# Nanobody recognition of a Bacteroidota protein-tyrosine-phosphatase

The starting design is a nanobody (VHH) that rests its three binding loops, CDR1 to CDR3, against a protein-tyrosine-phosphatase from Bacteroidota. All structures and binding effects described here are computed; none has been measured.

Target, possibly one domain of the protein: MKILMVCLGNICRSPLAEGIMQHLSDEQGLNWTVDSAGTGSWHVGEGPDKRSVRAARNHGIDISKQVCRQFKTKDFDRFDHIFVMDKNNLSDVLNMARDDDDAQKVKLLLGDKVVPDPYYDDNQFEPVFELIEGGCKDIIKELKNLTQPSPKERT

Starting design: QVQLQESGGGLVQAGGSLRLSCAASGFSSWFYTMGWYRQAPGKEREFVAWIINALKTKYADSVKGRFTISRDNAKNTVYLQMNSLKPEDTAVYYCARYINLGGRSTYYWGQGTQVTVSS

Predicted structure:
């Protein structure tokens, strides 16, 4: 399964989400491919924010080698699911969707809740890590449930 | 197991309104596309409306402007408000949930609710 994590700058939230989901996939033997991107372009080529690197490292996850990139329309072809951090990310990615199949791939990481942008508050990086981790665990649980067909769905 | 329960069908005169409800058992916040199909006697099941992630709705041309789909996220429930009903809208209305898991697509169907529009 191929998963893309998207936020605005691809330096704070989506690098954490990539690192966490990839770690959980590896830990559970799921063999998923996880990547991240940003809806904006001003950090392209940079690494993750060092505060995110630190928060991930405190939990045994290394995101330091990630490189910021911009979300592209071709990403709809490359990934099975695209998880966004907030409603602005959702709107921006949906505006790039070419059809209903593209649009149905896009979801908020936390379902009906958002991941706040920690950029302006050093104290928010650890809470944001935990919030993203909880969302990733819940997503894995649901995807496992959905891999089993039900005979009653056809009638 | 995901189950879908429709309600709100019945008999109504042409020009009238009905509101269908579909409650889903089994919670999903992410892998969620739900909507309505209908099947008249002797015809194939046809698309009516659906909602993709809280922001995008789609309608069949025959119902645009008359039908409105909406979602109550807290109840995992989808509604179909049907206004200006016509005898041609008479059918069994099925709630559906569509899931695409990277090249595998599956529909989950409710048992259906009868809508009868008399002239």
């Amino acid at each position: 399964m191929k998963i893309l994590m998207v936020c605005l700058g691809n330096i704070c939230r989506s690098p954490l989400a990539e690192g966490i989901m990839q770690h959980l996939s590896d830990e559970q033997g799921l063999n998923w491919t996880v990547d991240s991107a940003g809806t904006g372009s001003w950090h392209v080529g940079e690494g993750p924010d060092k505060r995110s690197v630190r928060a991930a490292r405190n939990h045994g996850i290394d995101i330091s080698k990630q490189v910021c990139r911009q979300f592209k329309t071709k990403d709809f072809d490359r990934f099975d699911h695209i998880f966004v951090m907030d409603k602005n990310n959702l709107s921006d990615v949906l505006n790039m969707a070419r059809d209903d199949d593209d649009a149905q791939k896009v979801k908020l990481l936390l379902g009906d809740k958002v991941v706040p942008d920690p950029y302006y508050d050093d104290n928010q990086f650890e809470p944001v890590f935990e919030l993203i981790e909880g969302g990733c665990k819940d997503i894995i649980k649901e995807l496992k449930n959905l891999t089993q067909p039900s005979p009653k769905e056809r009638t | 197991q995901v189950q879908l329960q429709e309600s709100g069908g019945g008999l109504v005169q042409a020009g009238g309104s009905l509101r269908l409800s579909c409650a889903a058992s089994g919670f999903s916040s992410w892998f969620y596309t739900m909507g309505w199909y209908r099947q008249a006697p002797g015809k194939e099941r046809e698309f009516v409306a659906w909602i993709i992630n809280a922001l995008k709705t789609k309608y069949a041309d025959s119902v645009k402007g008359r039908f409105t789909i909406s979602r109550d996220n807290a109840k995992n429930t989808v509604y179909l408000q049907m206004n200006s009903l016509k005898p041609e809208d008479t059918a069994v209305y099925y709630c559906a949930r569509y899931i695409n898991l990277g090249g595998r697509s599956t529909y989950y169907w409710g048992q259906g609710t009868q809508v009868t529009v008399s002239s």

Numbering runs sequentially along each chain and follows no antibody scheme. In CDR1, binder W30 and F31 cover a largely nonpolar patch around target strand residue F83 and helix residues I139 and L143. Nearby, target E142 forms a hydrogen bond with binder S28 and a salt bridge with binder R97. CDR2 lies against the helices bearing target L90, L94, D100 and A103, while CDR3 reaches target loop residue L146.

Each variant is compared with the baseline, the best design so far. All changes are in the binder.

## 1. L55I

Binder L55, in CDR2, rests against target L90 and L94. With isoleucine in its place, the modelled interaction is essentially unchanged. I55 touches the same leucines, suggesting that this hydrophobic spot accepts either shape. The starting design remains the baseline.

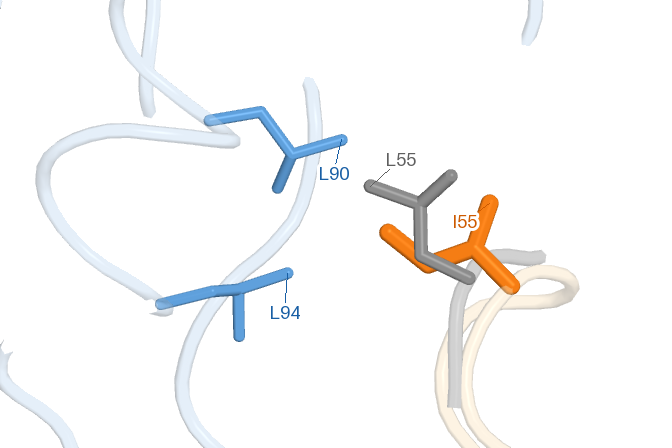
L55I beside target L90 and L94, with the old side chain gray, the new one orange and target residues blue. These views use one predicted model apiece and draw its polar contacts as dashes; only those that persist from model to model count as bonds in the text.

## 2. I99L

Binder I99, in CDR3, contacts target L146 and is changed to leucine. The variant is a far better predicted binder and becomes the baseline.

L99 still meets target L146, but the pose shifts. Binder Y32 gains a hydrogen bond to target E142 and contact with L146, and the binder's F31 backbone bonds to target K107. Binder W30 gives up target F83 and its bonds to the backbone of L108 and L109. The benefit probably comes from this reseating more than from leucine's own contact.

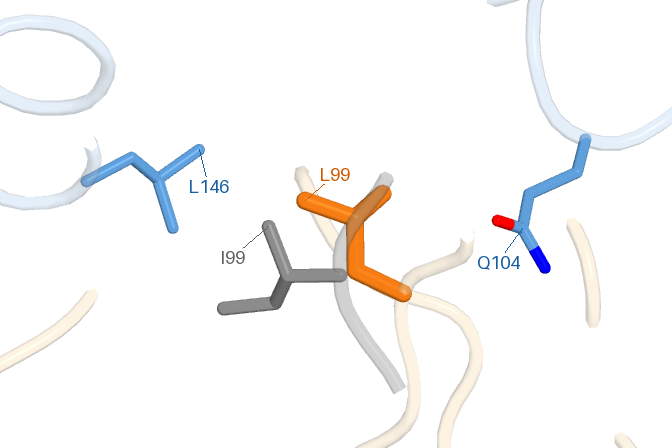
I99L with target Q104 and L146.

## 3. F27N and A54R

Binder F27, in CDR1, grazes target E142, and binder A54, in CDR2, sits against target L108. Changing them to asparagine and arginine makes the modelled interaction much weaker, and no reliable pose emerges. Arginine may crowd the strand, or losing phenylalanine may unsettle CDR1. Neither change is kept.

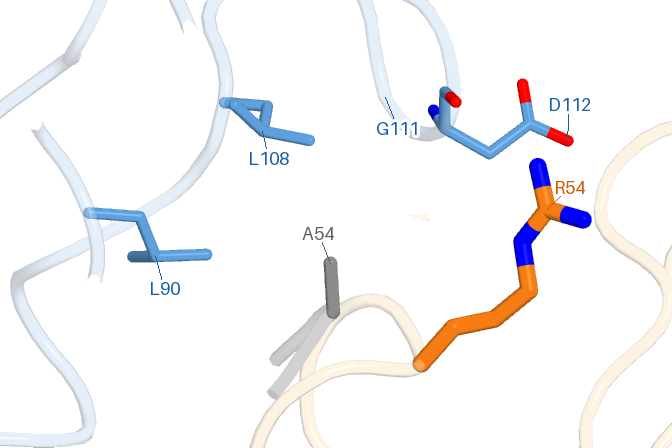
A54R, laid onto the earlier design's pose, with target L90, L108, G111 and D112.

## 4. L99D and S105P

In CDR3, aspartate replaces L99, which contacts target L146, and proline replaces S105, which has no lasting partner. The result is a poorer predicted binder, so the baseline stands.

D99 only brushes target L146. Binder N100 loses its hydrogen bond to target D101, and binder L101 leaves target D80. A carboxylate probably suits the neighbouring leucine poorly, although proline could also distort the loop.

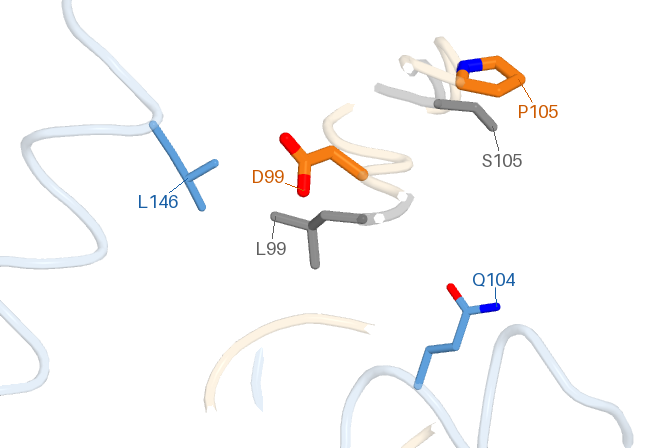
L99D and S105P with target Q104 and L146.

## 5. Y32R and L101A

Binder Y32 hydrogen-bonds to target E142 and touches L146, while binder L101 lies against target D80 and H81. With arginine at 32 and alanine at 101, the variant is a far poorer predicted binder and is dropped.

It cannot be placed on the target with confidence. Arginine could in principle pair with the glutamate, but the loss of tyrosine's ring, leucine's bulk or both may outweigh that.

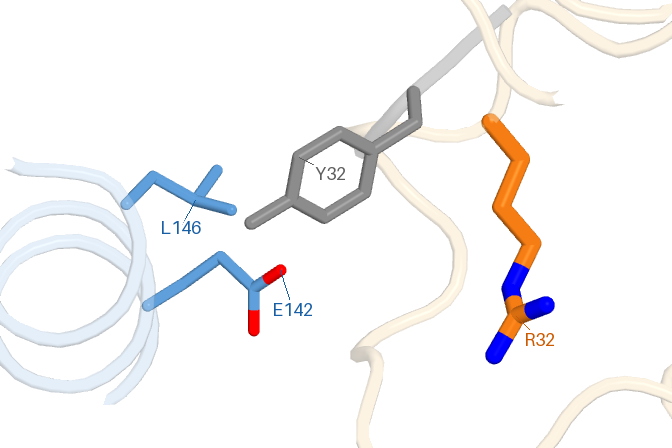
Y32R with target E142 and L146.

## 6. S28L and S105E

Binder S28 bonds to target E142 through side chain and backbone, whereas binder S105 has no regular contact. They become leucine and glutamate. The modelled interaction gets stronger, and both changes are carried forward.

L28 keeps the backbone bond and lies along target D138 and E142, while E105 just reaches target T155. Binder N53 gains contact with target K107, and binder Y107 forms a backbone-to-backbone bond with target R154. Leucine's packing on the helix may more than repay the lost hydroxyl, but either change could be responsible.

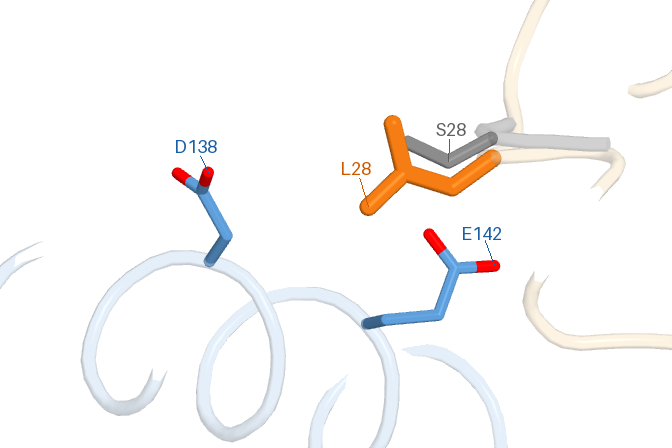
S28L with target D138 and E142.

## 7. F31S and N100L

Binder F31 nestles among target H81, F83, E142 and L143. Binder N100, in CDR3, hydrogen-bonds to target D101 and, through its backbone, to Q104. When they become serine and leucine, the modelled interaction gets far weaker, and the baseline is retained.

There is no dependable pose to inspect. Serine probably leaves the nonpolar patch uncovered, and leucine's side chain cannot bond to aspartate, so both changes may contribute.

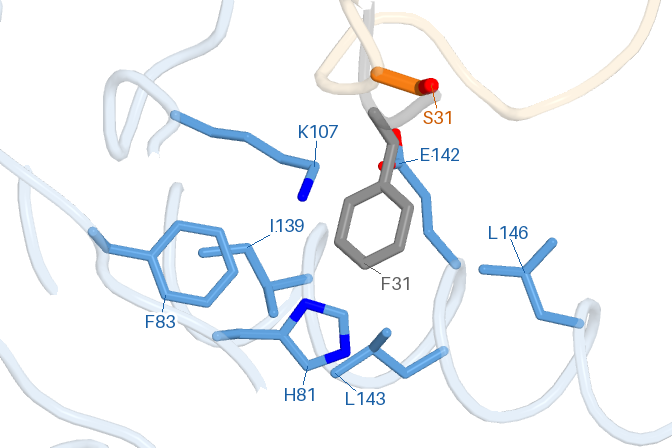
F31S with target H81, F83, I139, E142 and L143.

## 8. F31M and I52F

Binder F31, on that same patch, now becomes methionine, while I52, a CDR2 residue touching target A103 and Q104, becomes phenylalanine. This variant is a better predicted binder and is the new baseline.

M31 contacts target F83, I139, E142 and L143. F52 extends to target D100, and a backbone bond to target K107 now comes from binder position 52 instead of 31. Binder N53 loses its bond to target A103, and CDR3 loosens from target L146 and E153. Flexible methionine may fit the patch well, and the ring may cover more of the helix, but their effects cannot be separated.

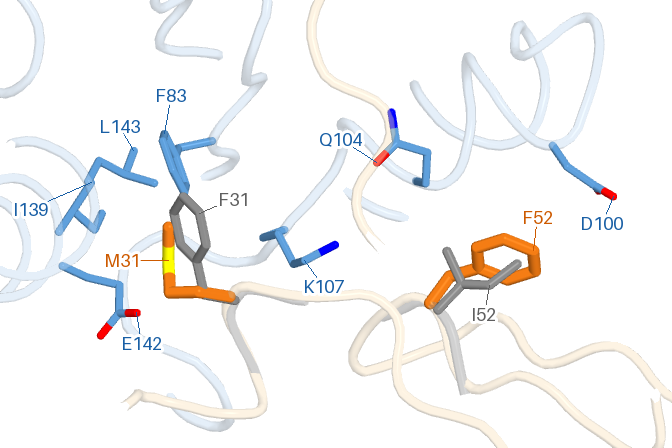
F31M and I52F with target F83, D100, Q104, K107, I139, E142 and L143.

## 9. F52K and N100H

Lysine replaces binder F52, which covers target D100, A103 and Q104, and histidine replaces binder N100, which bonds to target D101 and Q104. The modelled interaction gets much weaker, and the pair is discarded.

H100 preserves the hydrogen bonds. K52 keeps the same neighbours but loses the backbone bond to target K107, while binder A54 and K58 lose their packing on target L108 and D100, respectively. This points tentatively to the missing ring; lysine forms no salt bridge despite the nearby aspartate.

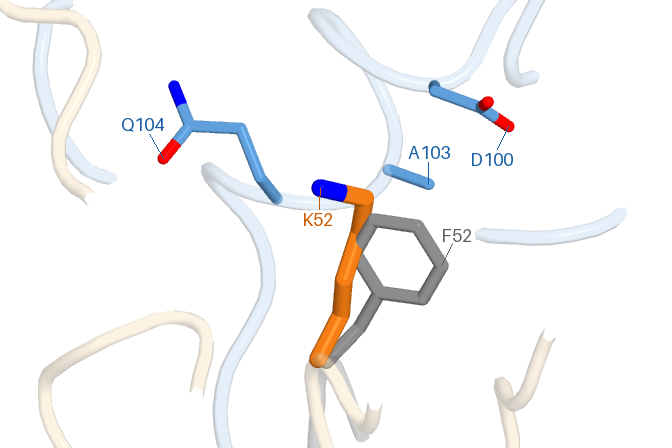
F52K with target D100, A103 and Q104.

## 10. Y32I and A54M

Binder Y32, hydrogen-bonded to target E142, becomes isoleucine, and binder A54, against target L108, becomes methionine. The variant is a much poorer predicted binder and is set aside.

I32 touches target L146 but offers the glutamate no hydroxyl. M54 spreads across target K87, L108 and D112, while binder F52, N100 and L101 lose contacts. The missing hydrogen bond, extra bulk at 54 or both may disturb the fit.

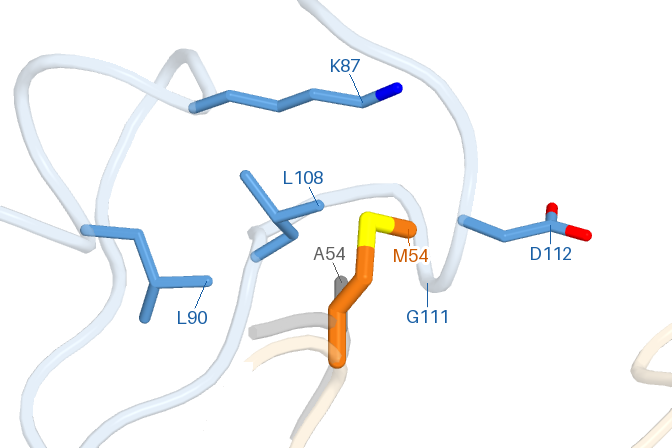
A54M with target K87, L90, L108, G111 and D112.

## 11. L28G

Binder L28 leans on target E142 and bonds to it through the backbone. With glycine as the only change, the modelled interaction gets far weaker, so leucine stays.

G28 hardly reaches the glutamate, and binder F52, A54 and L55 lose target A103, L108 and L94, respectively. Removing the side chain and freeing the backbone probably loosens a CDR1 anchor that also positions CDR2.

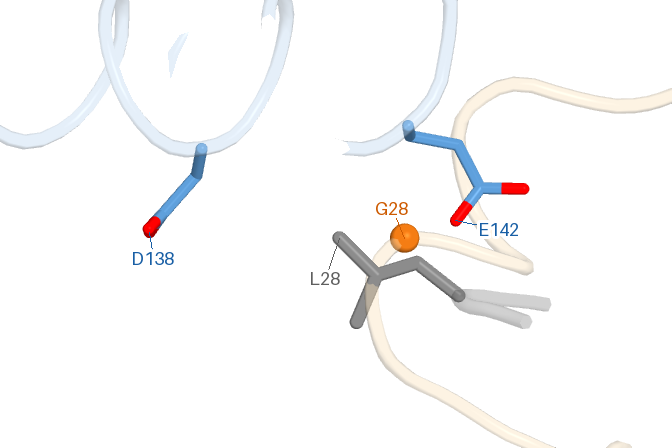
L28G with target D138 and E142.

## 12. L99I and R104K

Binder L99 now only skims target H81, Q104 and L146, and binder R104, also in CDR3, grazes target S150. With isoleucine restored at 99 and lysine at 104, predicted binding is about the same, and the baseline holds.

I99 rests on target L146, while K104 finds no stable partner. Leucine's earlier advantage seems to depend on the surrounding sequence, unless the lysine masks a loss.

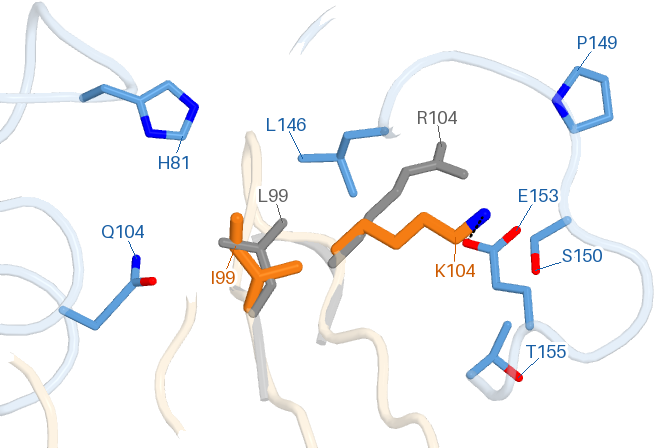
L99I and R104K with target H81, Q104, L146 and S150.

## 13. F52Y and G102L

Binder F52, over target D100, A103 and Q104, becomes tyrosine, and G102, a CDR3 residue lightly touching target D80, becomes leucine. This is a poorer predicted binder and is not adopted.

Y52 gains a hydrogen bond to target D100 but loses A103, and L102 adds no firm contact. The new bond may not repay the cost of stripping water from its partners, or CDR3 may need glycine's flexibility.

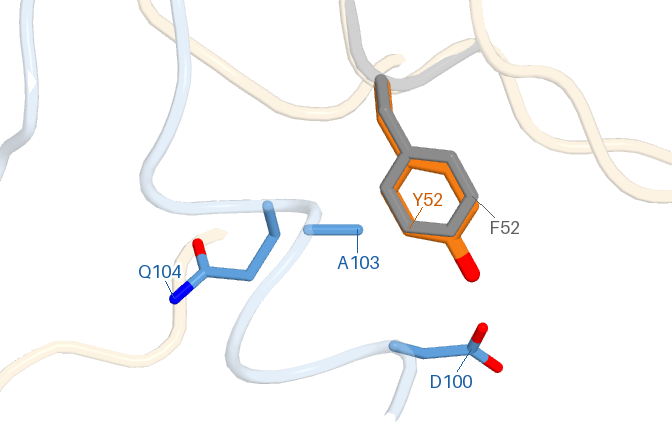
F52Y with target D100, A103 and Q104.

## 14. R104G

Binder R104, in marginal contact with target S150, is reduced to glycine. The modelled interaction stays comparable, and the baseline is kept. G104 makes no persistent contact, though binder Y108 now meets target R154. Together with the lysine variant, this suggests that the arginine contributes little.

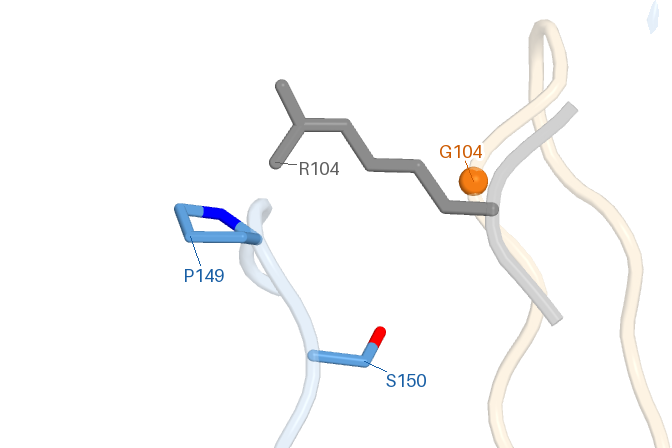
R104G with target P149 and S150.

## 15. N53Y

Binder N53, in CDR2, hydrogen-bonds to the backbone of target V106 and lies against K107. Tyrosine here gives a far poorer predicted binder, so asparagine remains.

Y53 reaches target L90, K107 and L108 and bonds to the G111 backbone, but the pose moves. Binder W30 loses target I139, binder F52 its bond to target K107, and binder A54 its contact with target L108. The large ring apparently makes its own contacts by displacing others.

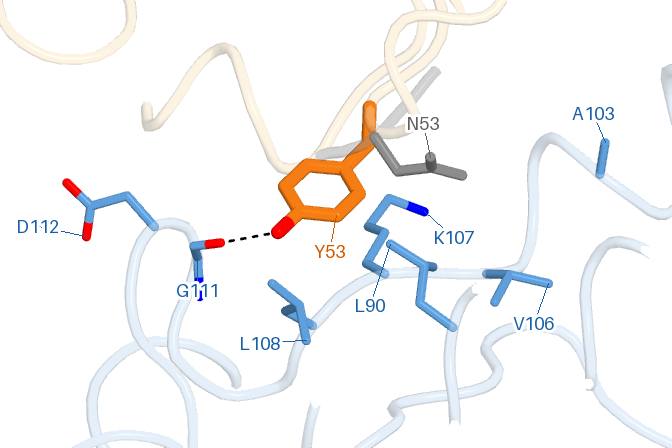
N53Y with target L90, V106, K107, L108 and G111.

## The resulting design and what the target wants

The best design is variant 8, which carries S28L, F31M, I52F, I99L and S105E. It is a far better predicted binder than the starting design, and its interface is modelled with confidence.

Final design: QVQLQESGGGLVQAGGSLRLSCAASGFLSWMYTMGWYRQAPGKEREFVAWIFNALKTKYADSVKGRFTISRDNAKNTVYLQMNSLKPEDTAVYYCARYLNLGGRETYYWGQGTQVTVSS

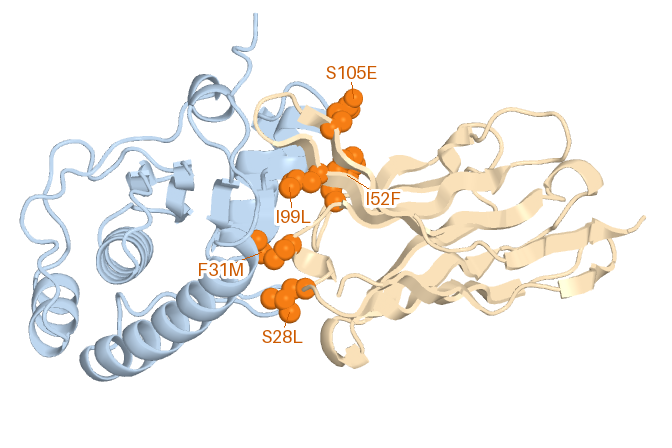
The whole final complex, with the target pale blue, the binder pale orange and side chains that differ from the start as orange spheres.

The predictions favor an interface carried mainly by CDR1 and CDR2. In CDR1, large nonpolar side chains at 30 and 31 cover the patch around target F83, I139 and L143, while binder L28 and Y32 hold target E142 by packing and hydrogen bonding. In CDR2, they favor a nonpolar ring at 52, a compact hydrogen-bonding residue at 53, probably a small one at 54, and an aliphatic one at 55. Binder K58 pairs with target D100, though it is never varied.

In CDR3, polar N100 and nonpolar L101 add support. Position 99 appears to suit leucine or, depending on context, isoleucine, and 104 is tolerant. Binder E105 ends up near the like charge of target D101, so its own value is uncertain.

The clearest changes to avoid are glycine at 28 and tyrosine at 53, each tested alone. Paired changes argue less directly against serine at 31, loss of tyrosine at 32, charge at 52 or 99, and bulk at 54. Overall, the predictions favor side chains that fit their own site while leaving the neighbouring loops seated.